Scientist: The target is a HypC/HybG/HupF family hydrogenase formation chaperone from Actinomycetota.

Target sequence: MCLGIPARVVAVADGDARVADVETGSTRRRVSLDMLPAGGKRVEAGDWVVVHMGFAMDAIGADEAMDILRSMAELGMAEGVGIPETAAE

Starting minibinder: KKKEKSKEERLREYKRRAKRILRKFKEIVADMRRDFIAIKEKIRRKGKPSPRVRRYLRFVERRMRKLKRRAREFLKRFLKKLKKN

Predicted starting complex, target first:
């Protein structure tokens, strides 16, 4: 069950900049940027995106990304996404 | 020396990519809808959702609406470009 996983951009591939390497916790993925809005700001390393089916669907802030990841963990959806354990319990 | 792609070749490449992207929009929206329904049912069986879970459900709904809007805008741009060619 996957409603979009927050991931931090590690690097944007060369060429036409339509592919990025992203990570959630220790899990890395290569994703397409083709579904992001045309003419918007380009994503850069350090930015957060929501990923679904190999596509970055939107850019989000880091605080929102972490809140979503914690919500997924609360719902038992952390399997395979590498959600970090938090010390701020 | 690399040969420039013809105008016709560039248009064919655009059409292929645009159709693939449009198909993916539809697949993703359908998948998100199925998962959203399943998650709501799971929460209903557990009783009251926490404030964090409620925020997550609102995030999912906003994302689905935004994705549907983006798909419509992409389709409009695709169709407009086809009419000009």
């Amino acid at each position: 069950m996957c409603l979009g996983i927050p991931a931090r951009v590690v690097a944007v591939a060369d060429g036409d900049a339509r592919v990025a390497d992203v990570e959630t916790g220790s899990t890395r993925r290569r994703v397409s940027l083709d579904m992001l809005p045309a003419g918007g700001k380009r994503v850069e390393a350090g930015d957060w995106v929501v990923v679904h089916m190999g596509f970055a669907m939107d850019a989000i802030g880091a605080d929102e990304a972490m809140d979503i990841l914690r919500s997924m963990a609360e719902l038992g959806m952390a399997e395979g996404v590498g959600i970090p354990e938090t010390a701020a319990e | 020396k690399k040969k420039e792609k013809s105008k016709e070749e560039r248009l064919r490449e655009y059409k292929r990519r645009a159709k693939r992207i449009l198909r993916k929009f539809k697949e993703i929206v359908a998948d998100m809808r199925r998962d959203f329904i399943a998650i709501k049912e799971k929460i209903r069986r557990k009783g009251k959702p926490s404030p964090r879970v409620r925020r997550y459900l609102r995030f999912v709904e906003r994302r689905m609406r935004k994705l549907k809007r983006r798909a419509r805008e992409f389709l409009k741009r695709f169709l407009k470009k086809l009419k000009k060619n």

Colleague: All structures and binding outcomes here are computed predictions, not measurements.

Scientist: The first design changes the binder's V to I at position 53 and R to L at position 63. What happens?

Colleague: The pair is expected to help, so this becomes the parent for further mutations. Both sit in the binder's second helix. I53 keeps valine's contacts with target E74 and L75 and also reaches S71. L63 gives up a salt bridge to target D58, but still lies against it and adds M57. Fuller nonpolar packing may outweigh the lost charge pair, though neither mutation can take the credit alone.

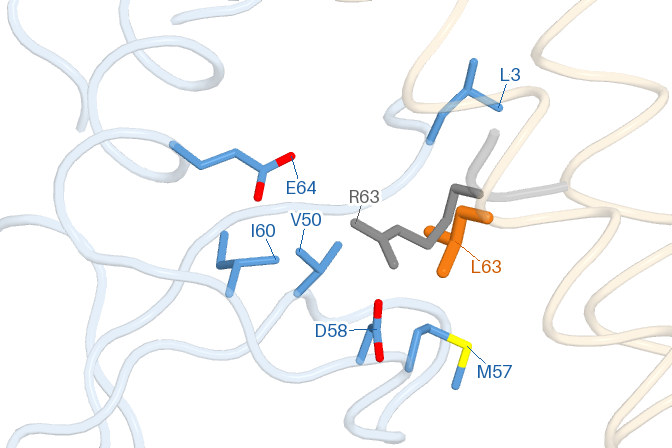
R to L at position 63, with the old side chain gray, the new one orange, and target residues, including M57 and D58, blue. Throughout, dashed lines are the polar contacts of just the one model drawn; the text counts only contacts that most of the models share.

Scientist: What about K to L at position 42 with I to L at position 53?

Colleague: Predicted affinity is about the same, and the parent stays. In the first helix, position 42 trades a hydrogen bond to the backbone of target L75 for packing against that residue. L53 meets target S71, E74 and L75 just as isoleucine does, as suits a similarly sized hydrophobic side chain.

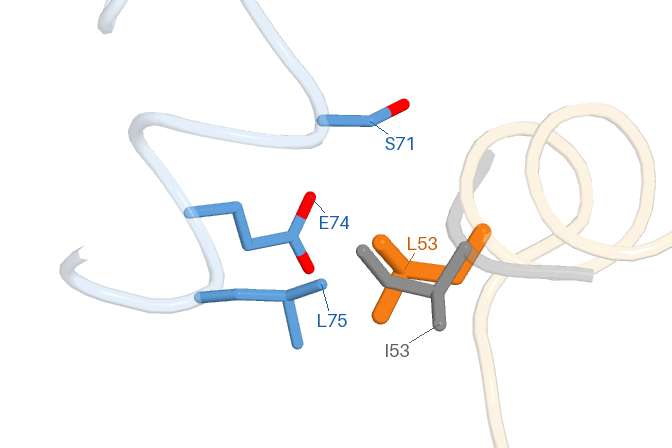
I to L at position 53, beside target S71, E74 and L75.

Scientist: And R to N at position 70, in the second helix?

Colleague: That ranks higher and is carried forward. Asparagine retains the hydrogen bond to the backbone of target M35 and the contact with P37, while losing arginine's bond to the M57 backbone and salt bridge to D58. Elsewhere, binder K66 settles against target D58, and binder R77 against target A38. A compact polar residue may let the helix sit better along this target loop.

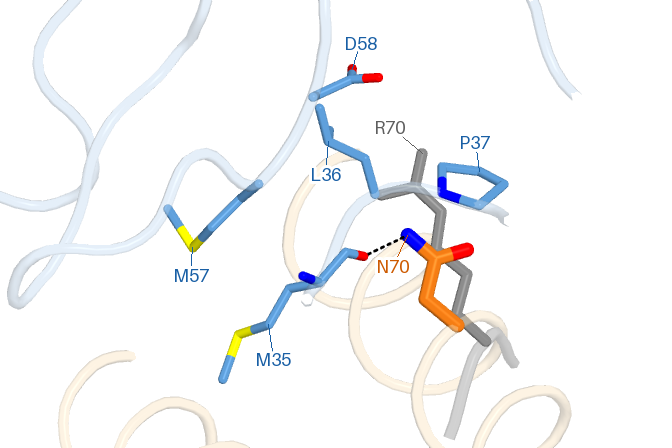
R to N at position 70, with target M35, P37, M57 and D58.

Scientist: How does I to T at position 21 fare alongside M to Y at position 32?

Colleague: The predicted effect is neutral, so neither is kept. Where I21 rests on target D34, threonine adds a hydrogen bond and touches M35 and F55. Y32 keeps methionine's contact with target H52 but exchanges M57 for L3, bonding to its backbone. Meanwhile binder D31 loses its hydrogen bond to target H52, so gains and losses along the first helix may cancel.

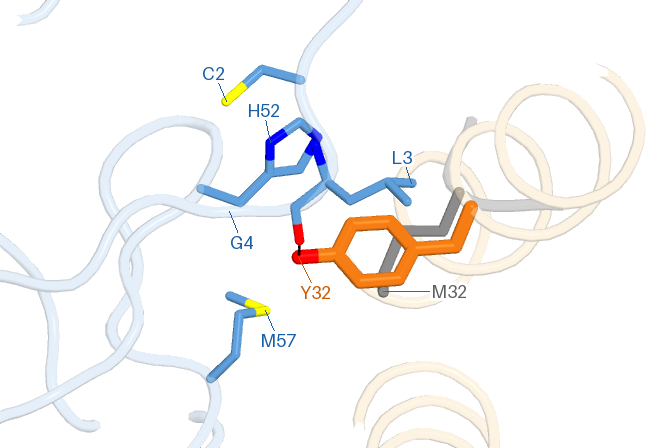
M to Y at position 32, near target L3, H52 and M57.

Scientist: Next is I to L at position 39 and F to Y at position 59.

Colleague: This design is superior by the score and becomes the parent. L39 stays on target L3 and leaves M77 for M1 and L75, all hydrophobic partners. Y59 preserves the ring's packing on target V50 and I68, adds I60 and E64, and hydrogen bonds to D58. Tyrosine plausibly suits a greasy patch with an acidic rim, but its contribution cannot be separated from leucine's.

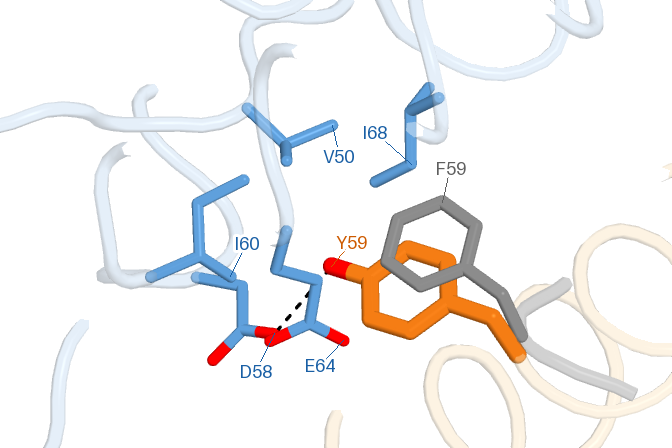
F to Y at position 59, among target V50, D58, I60, E64 and I68.

Scientist: What follows from L to R at position 39 and R to Y at position 77?

Colleague: Predicted affinity is lower, and both are dropped. R39 touches only target M77, abandoning M1, L3 and L75. Late in the second helix, Y77 loses arginine's contact with target A38 and finds no stable replacement. A charge probably fits poorly among the nonpolar residues around binder position 39, although either loss could matter.

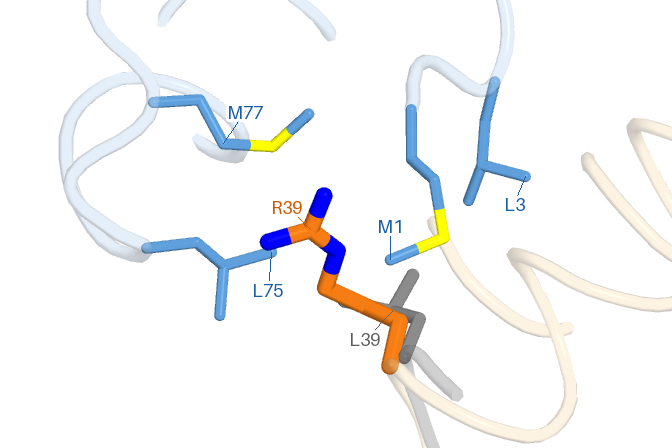
L to R at position 39, with target M1, L3, L75 and M77.

Scientist: Suppose we take R to N at position 17 and R to N at position 52.

Colleague: That is expected to hurt, so the parent stands. Binder R17 lies against target R18 and pairs with D34, whereas N17 has no lasting partner. Binder R52 forms salt bridges with target D67 and E74, despite the target's nearby R70, while N52 only hydrogen bonds to S71. Short, neutral side chains cannot replace those charge pairs, which may explain the decline.

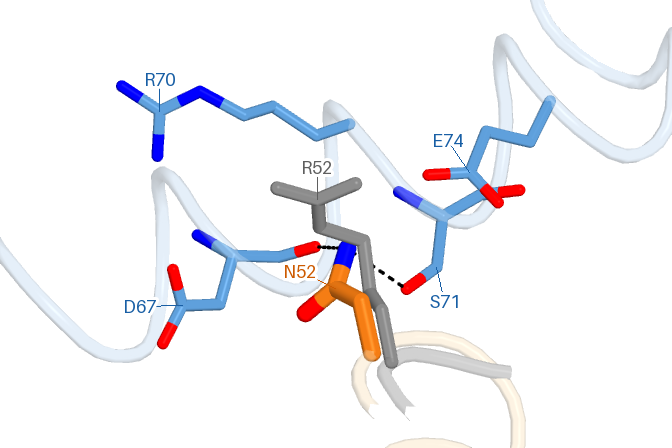
R to N at position 52, facing target D67, R70, S71 and E74.

Scientist: What does K to A at position 24 do?

Colleague: It ranks level with the parent and is not adopted. Alanine still touches target F55, suggesting that lysine's length and charge add little here. Binder F36 also slips off target L3 without evident cost.

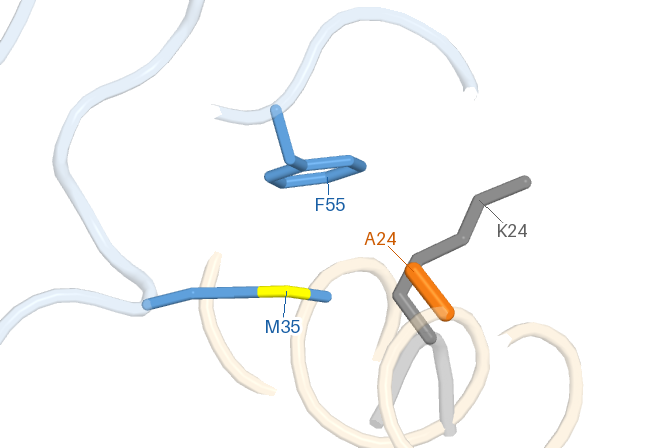
K to A at position 24, near target M35 and F55.

Scientist: How about D to S at position 35 with F to T at position 74?

Colleague: The predicted effect is negative, so neither carries over. Binder D35 lies against target M1 and L3, but serine reaches only L3. F74 merely grazes target D34, and threonine makes no consistent contact. Binder N70 and R77 also come away from target P37 and A38, respectively. The smaller residues may loosen packing at both sites, with their shares unresolved.

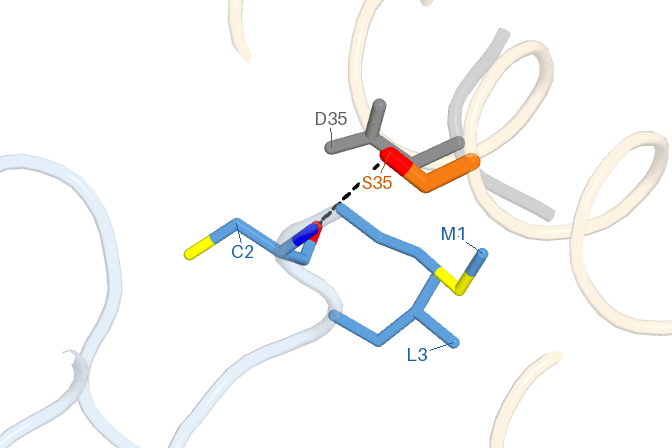
D to S at position 35, beside target M1, C2 and L3.

Scientist: And S to A at position 50, in the loop between the binder's helices?

Colleague: Predicted affinity hardly moves, and serine stays. Removing the hydroxyl removes a hydrogen bond to target E74. That bond seems dispensable, perhaps because water can satisfy the glutamate equally well.

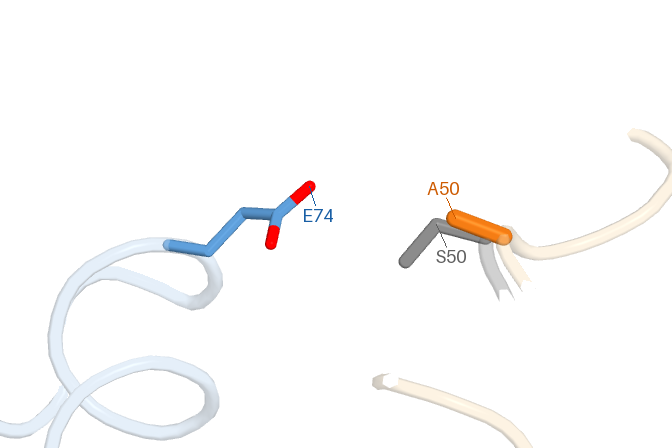
S to A at position 50, next to target E74.

Scientist: What comes of M to V at position 32 and I to V at position 43?

Colleague: The design is equivalent by the score, leaving the parent in place. V32 reaches target M57 as methionine does, while V43 only brushes target L75, where isoleucine packs. Binder F36 loses target L3, and binder Y59 loses target V50. Some trimming appears tolerated, though the contacts do not reveal why.

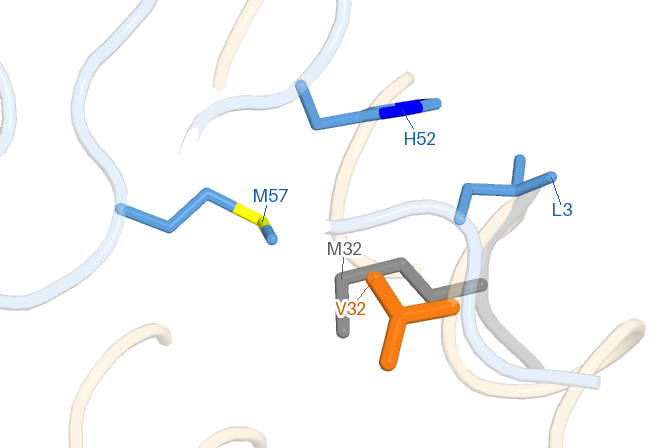
M to V at position 32, with target L3, H52 and M57.

Scientist: What if I to V at position 43 comes with K to F at position 42?

Colleague: No real change is expected, and the pair is set aside. F42 rests on target L75, which lysine only skims in this parent, while V43 again draws back from it. Binder M32 also gains target L3. The ring might compensate for the shorter neighbour, or both positions may simply be permissive.

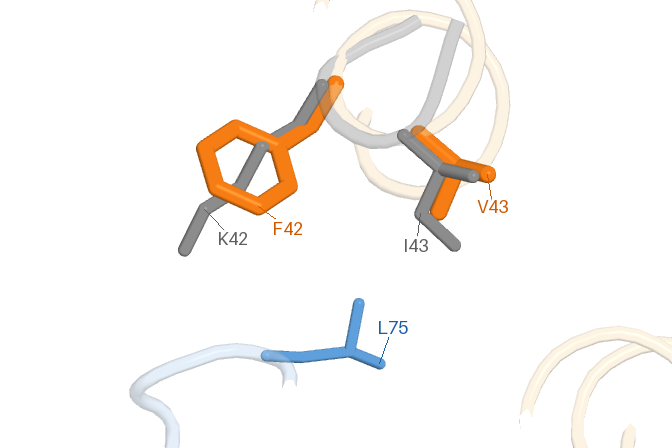
K to F at position 42 and I to V at position 43, around target L75.

Scientist: How does I to M at position 21 compare?

Colleague: It ranks lower, so isoleucine remains. Methionine extends beyond target D34 to M35 and F55, and binder D35 gains a hydrogen bond to the backbone of target C2. However, binder R17 loses its salt bridge to target D34, and binder F36 and R77 lose target L3 and A38. Threonine reaches the same partners in a paired design with no net penalty, so methionine's length may be unsettling the fit.

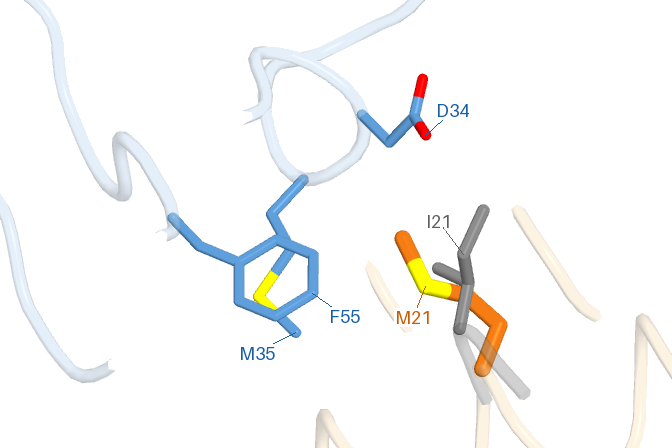
I to M at position 21, beside target D34, M35 and F55.

Scientist: What about R to F at position 17?

Colleague: The predicted effect is negligible, and the parent is retained. The ring lies on target D34, replacing arginine's salt bridge there and its contact with target R18. Binder I21 gains target F55, and binder D35 bonds to the backbone of target C2. The salt bridge thus seems replaceable when other contacts form.

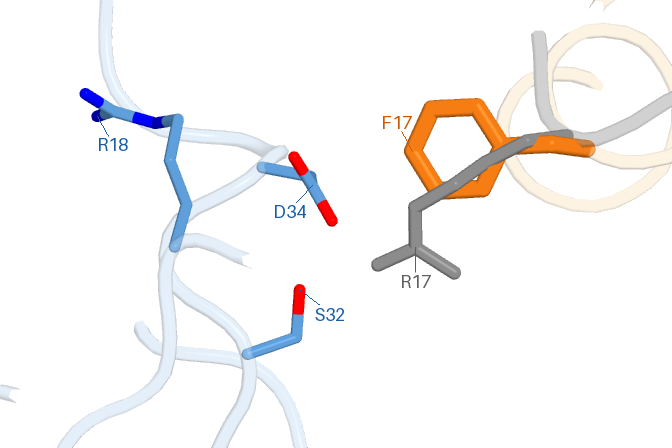
R to F at position 17, near target R18, S32 and D34.

Scientist: Then R to E at position 52 with Y to H at position 59?

Colleague: Predicted affinity is far lower, and both are discarded. E52 touches target S71 and E74, with a backbone hydrogen bond to S71, but puts negative charge where arginine pairs with D67 and E74. H59 keeps target V50 and I68 and bonds to the G4 backbone, yet loses I60, E64 and the D58 hydrogen bond. Binder I53 also leaves target S71 and E74. Charge repulsion and reduced packing are both plausible causes.

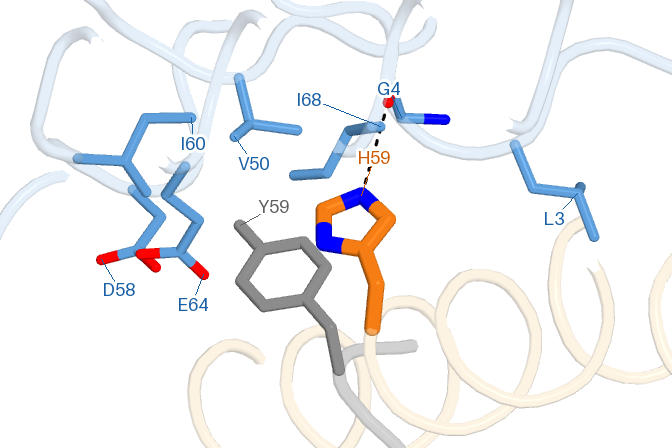
Y to H at position 59, among target G4, V50, D58, I60, E64 and I68.

Scientist: And I to V at position 53 with F to Y at position 74?

Colleague: That ranks about even with the parent and is not kept. Valine holds target E74 and L75 but loses S71, while Y74, like phenylalanine, scarcely reaches target D34. Binder N70 loses target P37. Tolerating valine again hints that L63 matters more in the first design, though the accompanying mutation leaves this uncertain.

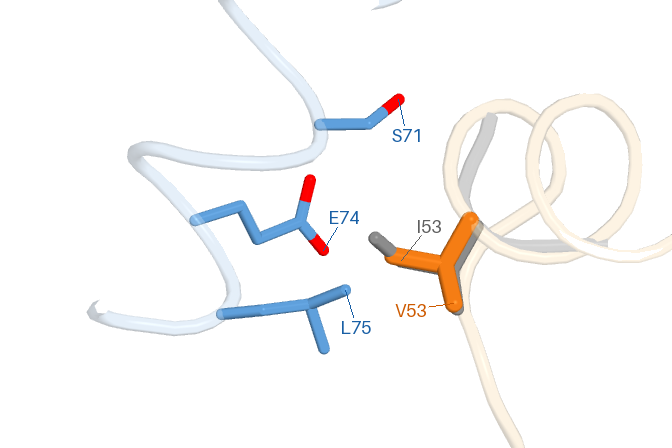
I to V at position 53, with target S71, E74 and L75.

Scientist: Which design is best overall?

Colleague: The one combining I to L at position 39, V to I at position 53, F to Y at position 59, R to L at position 63 and R to N at position 70. It ranks far higher than the start, and its interface is predicted with confidence.

Final sequence: KKKEKSKEERLREYKRRAKRILRKFKEIVADMRRDFIALKEKIRRKGKPSPRIRRYLRYVERLMRKLKRNAREFLKRFLKKLKKN

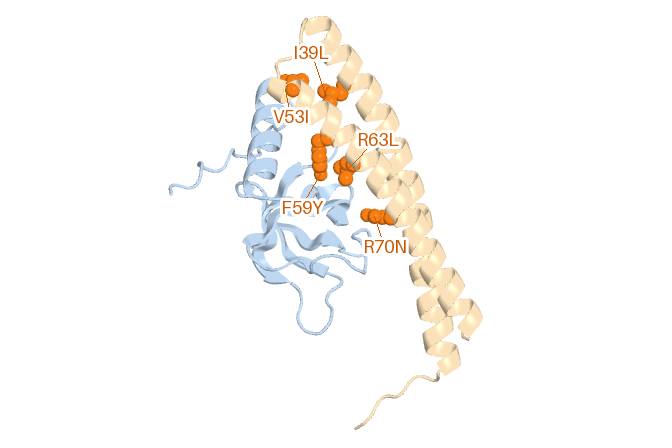
The final complex, with the target pale blue, the binder pale orange and side chains that differ from the start as orange spheres.

Scientist: So what does this target want from a binder?

Colleague: The predictions favor a hydrophobic face spanning both helices: L39 against target M1, L3 and L75, an aliphatic residue at 53 against target L75, and L63 against target M57. Binder I28 and Y56 also pack broadly, though neither is varied. Around that face, they favor Y59 linking target V50 and I68 to D58, a compact N70 bonding to the backbone of target M35, and a positive R52 between target D67 and E74. Of those, only N70 is supported by a lone mutation.

Binder positions 24, 32, 42, 43 and 50 look tolerant, and 17 accepts phenylalanine. The predictions argue against methionine at 21 and, from paired mutations, against charge at 39, removing or reversing the charge at 52, histidine at 59, and shrinking 35 and 74 together. A side chain that touches more of the target is not automatically favored, since its neighbours may lose their own contacts.